# Mutational analysis of a nanobody against a Shinella DUF3606 protein

The target was a DUF3606 domain-containing protein from an unclassified Shinella.

Target sequence: MRQRAGSTMGHARLIYSVDEFADRYSLPLDEAADYHRRFGPDRDELDAFMATKAEADANRARLRRWKN

Starting nanobody, numbered sequentially along the chain: QVQLVESGGGSVQAGGSLRLSCAASGNIDSIKVMGWFRQAPGKEREGVAALYTYFGLPYYADSVKGRFTVSLDNAKNTVYLQMNSLKPEDTALYYCAAGLSFRGLNPLDPNQYDYWGQGTQVTVSA

Folding the sequences together gives this model.
């Protein structure tokens, strides 16, 4: 009883499910669902959103360090 | 479909200030990034400032850092460019732009943007 690995991942270049998105980025499920609703379900768009979020978070951290 | 209307351009002496406005209408919930661009005669269009609307994360060209501020009024669906300490080199036609995707390498890259306003002229005399 073998499913093709990535059968659900056969849409990897297209969409995330909420669960896949949450798992990929280690997000709380409610947070992942909110982002998925707002900016998904497209994988490339959600990945770009998370990259932008990472940049925003880093910018705030960098700013605090420089001020001190 | 998104429509963008710039206003607030004009003439000012060096050292002066202007505030540009860009009113967005249509499918504004789809907008992920707003940008200000400018083009002077004989020059390529360049990014001036941009704002990722969800994060409130601004970006500025080096030539305007510390002088220009981009901001958003969600209640009015309007993005502003506050321009202080204006120089003759800031003279240009200023465009507002809206992007529907987070995808892109640089929010100051005009290729990231899907909709454009008609432009508003800013002229700074010595």
């Amino acid at each position: 009883m073998r499913q093709r690995a990535g059968s659900t991942m056969g849409h990897a270049r297209l969409i995330y499910s909420v669960d896949e998105f949450a798992d990929r980025y280690s997000l709380p499920l409610d947070e992942a669902a909110d982002y998925h609703r707002r900016f998904g379900p497209d994988r490339d768009e959600l990945d770009a959103f998370m990259a932008t979020k990472a940049e925003a978070d880093a910018n705030r951290a960098r700013l605090r360090r420089w001020k001190n | 479909q998104v429509q963008l209307v710039e206003s607030g351009g004009g003439s000012v002496q060096a050292g002066g200030s202007l505030r540009l406005s860009c009113a967005a209408s249509g499918n504004i919930d789809s907008i992920k990034v707003m940008g200000w661009f400018r083009q002077a005669p004989g020059k390529e269009r360049e990014g001036v400032a941009a704002l990722y609307t969800y994060f409130g994360l601004p970006y500025y060209a080096d030539s305007v850092k510390g002088r220009f501020t981009v901001s958003l009024d969600n209640a009015k669906n309007t993005v502003y460019l506050q321009m202080n300490s204006l120089k003759p080199e800031d003279t240009a036609l200023y465009y507002c732009a809206a992007g529907l995707s987070f995808r892109g390498l640089n929010p100051l890259d005009p290729n990231q943007y899907d909709y454009w306003g008609q432009g508003t002229q800013v002229t700074v005399s010595a």

All structures and binding effects described here were predicted computationally, and none was measured.

## CDR2 and CDR1 of the binder

The Phe55Tyr mutant ranked far worse than the starting design. Phe55, in CDR2, had rested against the target's helical residues Phe49, Thr52, Lys53 and Ala56, whereas the tyrosine variant could not be placed reliably. This largely nonpolar patch may have accommodated the added hydroxyl poorly.

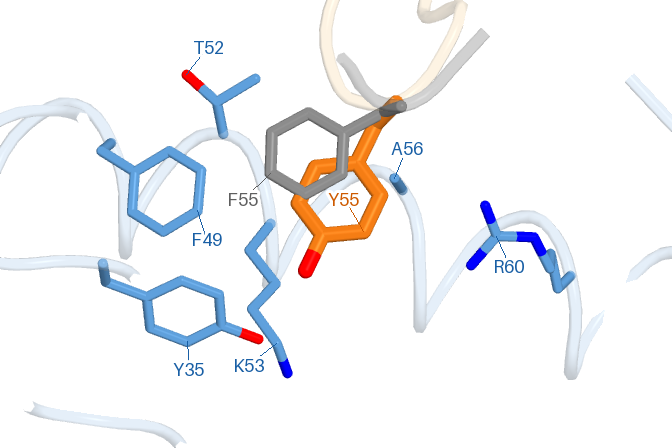
Phe55Tyr, with the old side chain gray, the new one orange and target residues, including Phe49, Thr52, Lys53 and Ala56, blue. Throughout, dashed lines are the polar contacts of just the one model drawn; the text follows the consensus of the predictions, so the two can differ.

Ile28Thr increased predicted affinity, and this mutant became the baseline. Neither side chain at this CDR1 position made a consistent contact with the target, so the contacts did not explain the gain.

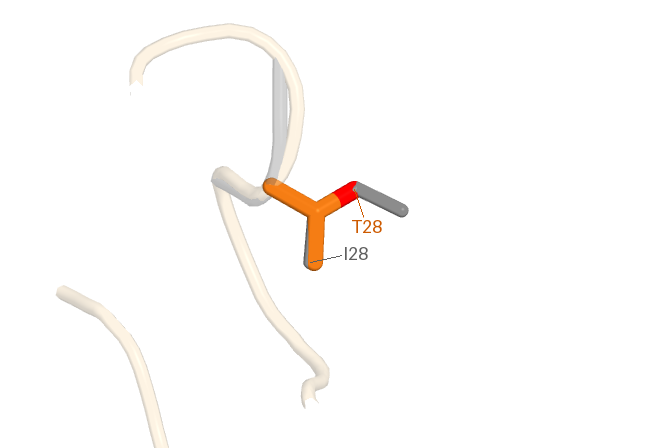
Ile28Thr, with the old binder overlaid on the new pose and no target residue near enough to draw.

With Phe55Trp, predicted binding was much weaker than for the baseline. Tryptophan kept the contacts with target Phe49, Thr52, Lys53 and Ala56 and added a hydrogen bond to Thr52. Taken with the tyrosine result, this suggested a site suited to a plain phenyl ring, where extra bulk or polarity cost more than a hydrogen bond returned.

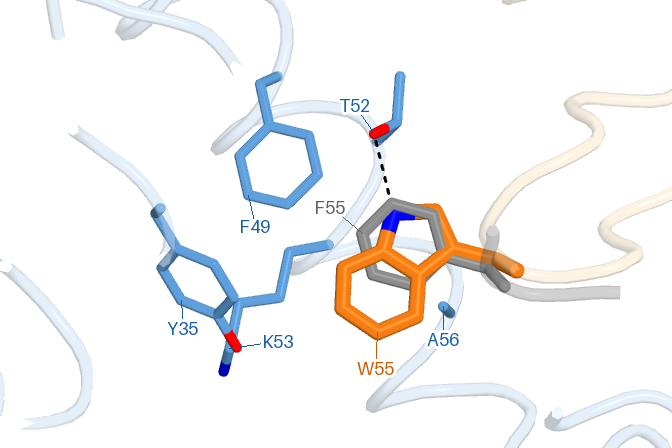
Phe55Trp beside target Tyr35, Phe49, Thr52, Lys53 and Ala56.

## Around target Glu45 and Phe39

Ser101Tyr, in CDR3, left predicted affinity essentially unchanged and was not kept. The serine's hydrogen bond to target Glu45 gave way to ring packing on that residue, and the binder shifted. Its Arg103 backbone gained a hydrogen bond to Glu45 and its Leu57 met target Asn59, while its Tyr54 left target Arg38. These gains and losses may have cancelled.

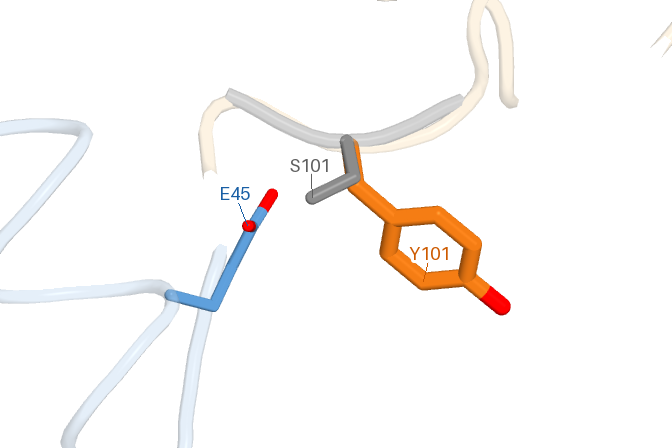
Ser101Tyr next to target Glu45.

The predicted effect of Lys32Arg was positive, and the mutation joined Ile28Thr in the baseline. Both residues at this CDR1 position lay against target Phe39, although the binder's pose changed. Arginine's flat guanidinium group may have suited the aromatic ring better than lysine did, but the repositioning could also have contributed.

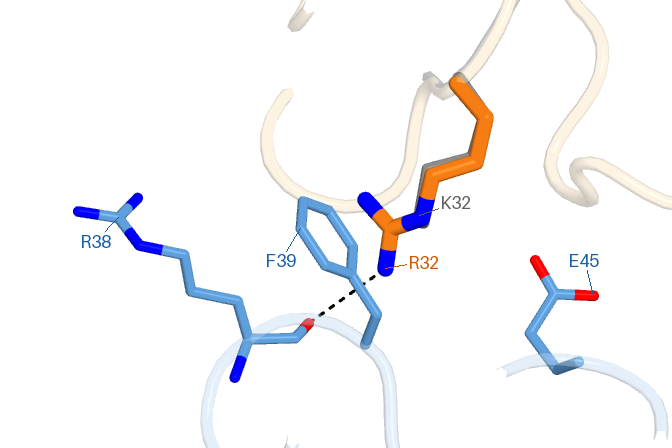
Lys32Arg with target Arg38, Phe39 and Glu45.

Ser101Phe ranked worse than this new baseline. Like tyrosine, phenylalanine replaced the hydrogen bond to target Glu45 with a packing contact. Since tyrosine had been tolerated, the lost bond alone was an insufficient explanation. A wholly nonpolar ring may have been a poorer neighbour for the carboxylate, though the two mutants were made from different baselines.

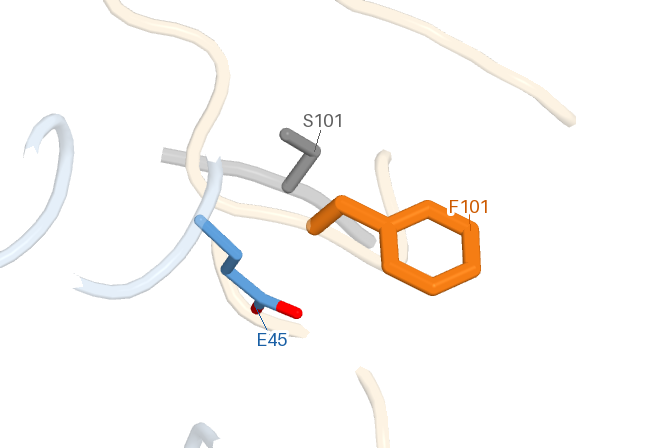
Ser101Phe beside target Glu45.

Leu100Phe made no appreciable difference to predicted binding, and leucine was retained. Both side chains only grazed target Glu45, suggesting that this CDR3 position was too peripheral for a larger hydrophobic group to help.

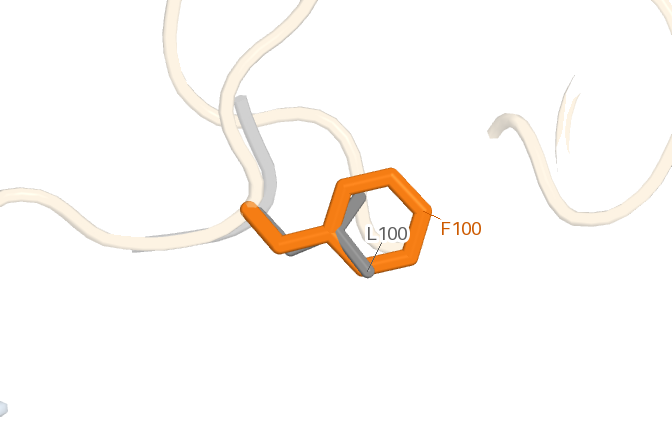
Leu100Phe, with no target residue close enough to show.

## Around target Thr52 and Glu55

Predicted affinity decreased sharply with Tyr52Arg. The CDR2 tyrosine had leaned on target Thr52, and with arginine no dependable binding pose emerged. A flexible, charged side chain was probably a poor substitute for a ring lying against this small, neutral residue.

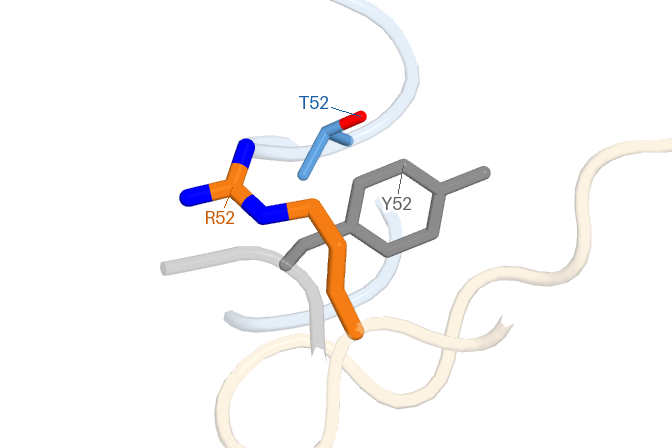
Tyr52Arg near target Thr52.

Phe102Val had a strongly negative predicted effect. Phe102, in CDR3, had nestled among target Phe39, Glu45, Ala48, Phe49 and Thr52, with its backbone hydrogen-bonded to Glu45. The valine mutant gave no convincing complex. Although also hydrophobic, valine was presumably too short to fill the space beside the target's phenylalanines.

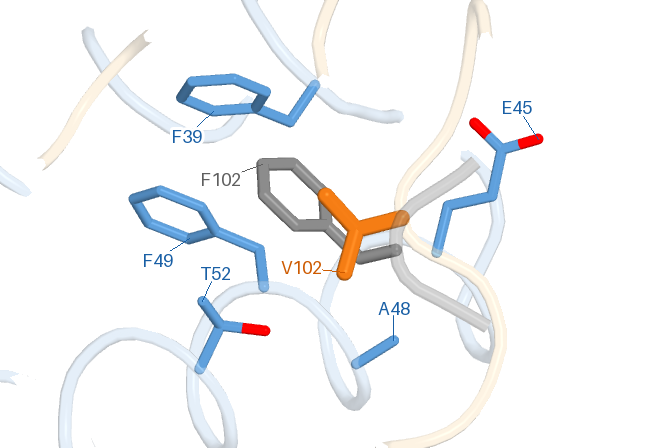
Phe102Val among target Phe39, Glu45, Ala48, Phe49 and Thr52.

The Tyr59Arg mutant ranked level with the baseline and was set aside. Tyrosine at this CDR2 position had only brushed target Glu55, whereas arginine formed a salt bridge with it. Surface ion pairs often yield little because both charges must shed water, which may have been the case here.

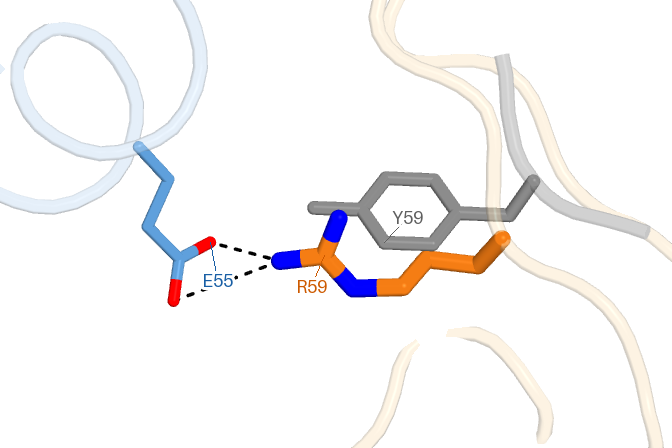
Tyr59Arg beside target Glu55.

## CDR3 at target Asp44 and Glu45

Arg103Lys made predicted binding far weaker. In the baseline, Arg103 lay along target Asp44 and Ala48 and formed a salt bridge with Glu45, which lysine scarcely reached. The binder also lost the hydrogen bond from its Ser101 to Glu45 and the packing of its Phe102 on target Thr52, although its Tyr59 gained packing and a hydrogen bond with target Glu55. Positive charge alone thus seemed insufficient, and arginine's reach and broad head group may have held CDR3 in place.

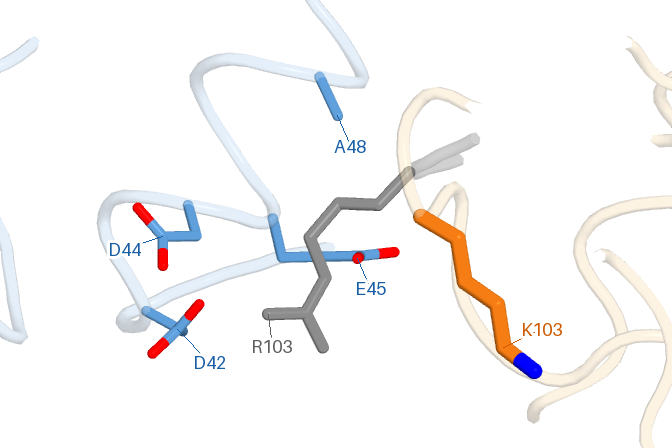
Arg103Lys with target Asp42, Asp44, Glu45 and Ala48.

The charge reversal Arg103Glu also ranked far below the baseline. Where arginine had paired with target Glu45, the mutant could not be docked with any certainty. Repulsion between the new carboxylate and target Asp44 and Glu45 probably compounded the loss of the salt bridge.

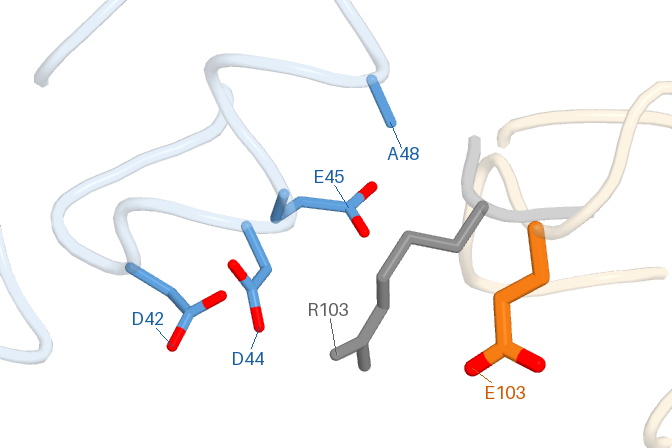
Arg103Glu overlaid on the earlier design's pose, near target Asp42, Asp44, Glu45 and Ala48.

## CDR2 along the target helices

Tyr54Ile caused a large decrease in predicted affinity. Tyrosine had contacted target Arg38, Phe39 and Phe49, while isoleucine reached only the phenylalanines, and binder Leu57 lost touch with target Glu55. A branched aliphatic group probably covered this aromatic surface less well than a flat ring.

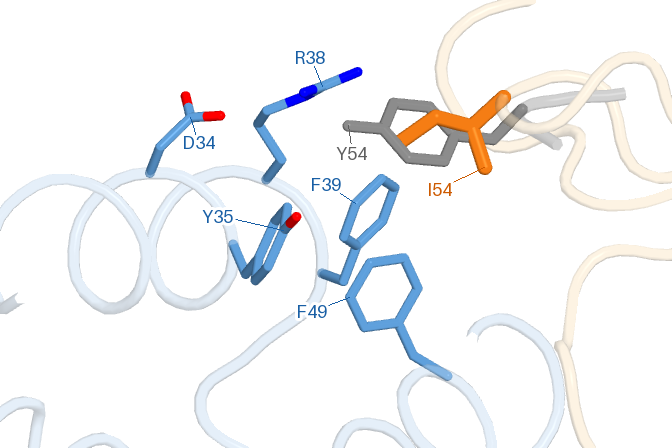
Tyr54Ile with target residues including Arg38, Phe39 and Phe49.

For Leu57Lys, the predicted effect was strongly negative. Leucine had sat against target Glu55, Ala56 and Asn59. Lysine kept the Ala56 and Asn59 contacts but formed no salt bridge with Glu55, which instead packed against and hydrogen-bonded to binder Tyr59. The site appeared to prefer a compact nonpolar side chain despite the nearby negative charge.

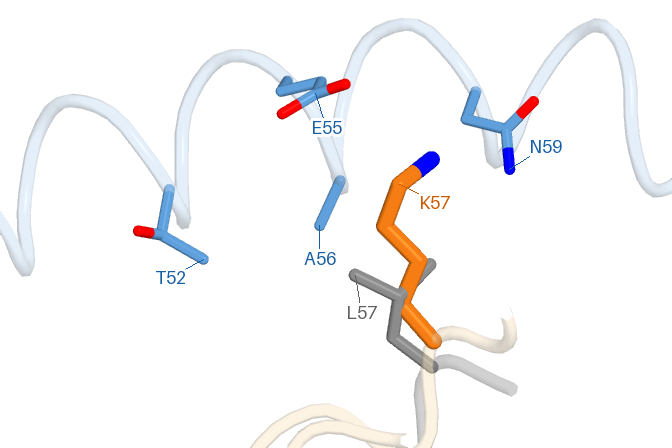
Leu57Lys beside target Thr52, Glu55, Ala56 and Asn59.

Predicted binding was weaker with Tyr52His. Histidine preserved the contact with target Thr52, and binder Tyr59 again gained packing and a hydrogen bond with target Glu55. The penalty was milder than for arginine, consistent with a smaller, more polar ring partly replacing tyrosine.

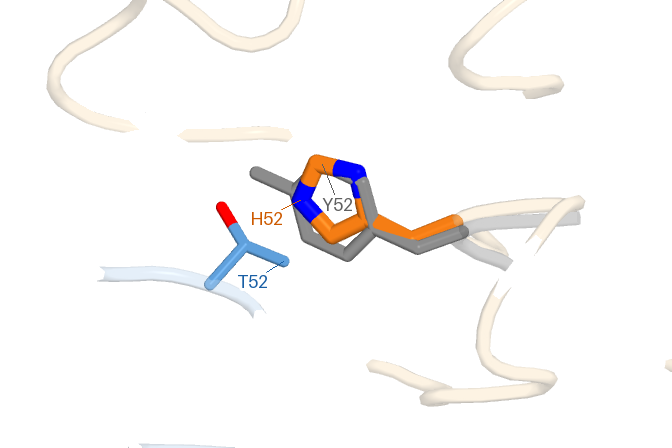
Tyr52His against target Thr52.

## The flanks of CDR3

Asp114Asn ranked better and was carried into the baseline alongside Ile28Thr and Lys32Arg. Neither residue engaged the target consistently, so direct contacts offered no explanation. Removing a negative charge might have favored the approach to an acidic surface or altered the loop's conformation.

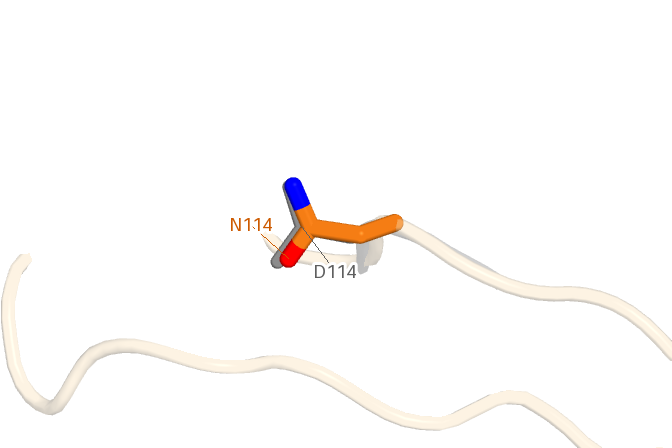
Asp114Asn, with no target residue within drawing distance.

The predicted effect of Leu100Val was neutral, and the baseline stood. Valine, like leucine, made only glancing contact with target Glu45, while binder Tyr54 regained a contact with target Arg38 that this baseline lacked. Position 100 had therefore tolerated both a larger and a smaller hydrophobic residue.

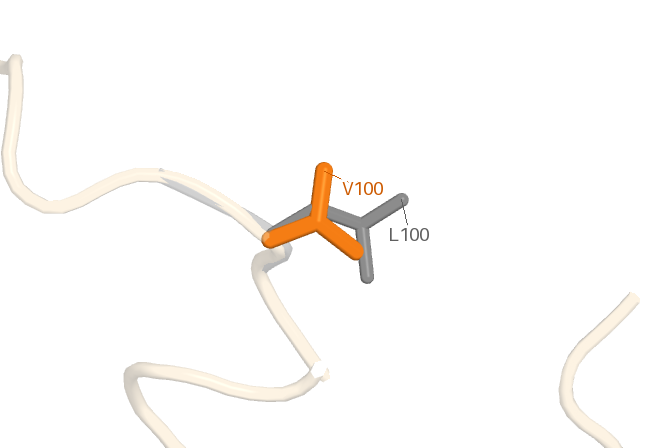
Leu100Val, with no target residue near enough to appear.

Gln112Thr left predicted binding about the same and was not adopted. Neither side chain had a stable partner on the target. Binder Tyr54 again picked up target Arg38 without benefit, suggesting that this contact mattered little in itself.

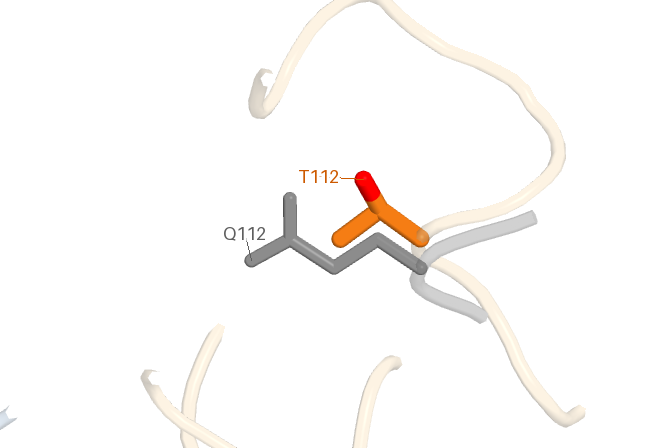
Gln112Thr, with no target residue close enough to include.

## The interface as a whole

The best design was Ile28Thr+Lys32Arg+Asp114Asn, which ranked far better than the starting nanobody and had a confidently predicted interface. Among the mutated residues, only Arg32 contacted the target steadily.

Final sequence: QVQLVESGGGSVQAGGSLRLSCAASGNTDSIRVMGWFRQAPGKEREGVAALYTYFGLPYYADSVKGRFTVSLDNAKNTVYLQMNSLKPEDTALYYCAAGLSFRGLNPLDPNQYNYWGQGTQVTVSA

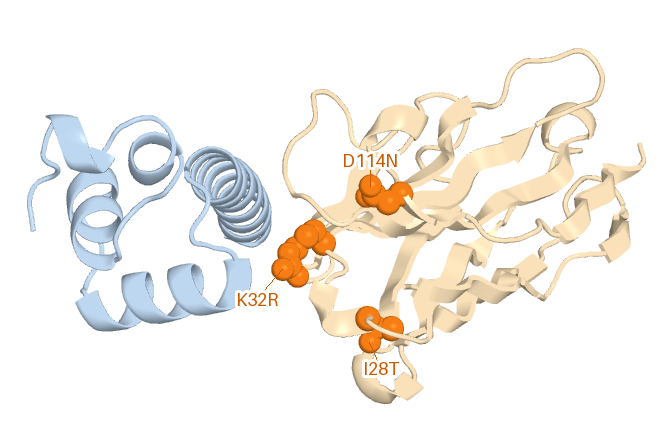
The final complex, with the target pale blue, the binder pale orange and the side chains changed by Ile28Thr+Lys32Arg+Asp114Asn as orange spheres.

The predictions favored a binder that covered the target's Phe39, Phe49 and Thr52 with aromatic rings, namely phenylalanine at positions 55 and 102 and tyrosine at 52 and 54. Binder Leu57 extended this packing to target Glu55, Ala56 and Asn59, and arginine was preferred to lysine at binder position 32. At target Asp44 and Glu45, the preference was specifically for binder Arg103, accompanied by the hydrogen-bonding Ser101, although tyrosine was tolerated at 101. Outside the contact surface, binder Thr28 and Asn114 were favored for reasons that remained unclear, while the changes tried at 59, 100 and 112 made little difference.

The predictions argued against enlarging the binder's ring at 55 or making it polar, shrinking the rings at 52, 54 or 102, placing a positive charge at 52 or 57, putting phenylalanine at 101, and replacing Arg103 even with lysine. Preserving the fit of these side chains appeared to count for more than adding a hydrogen bond or salt bridge.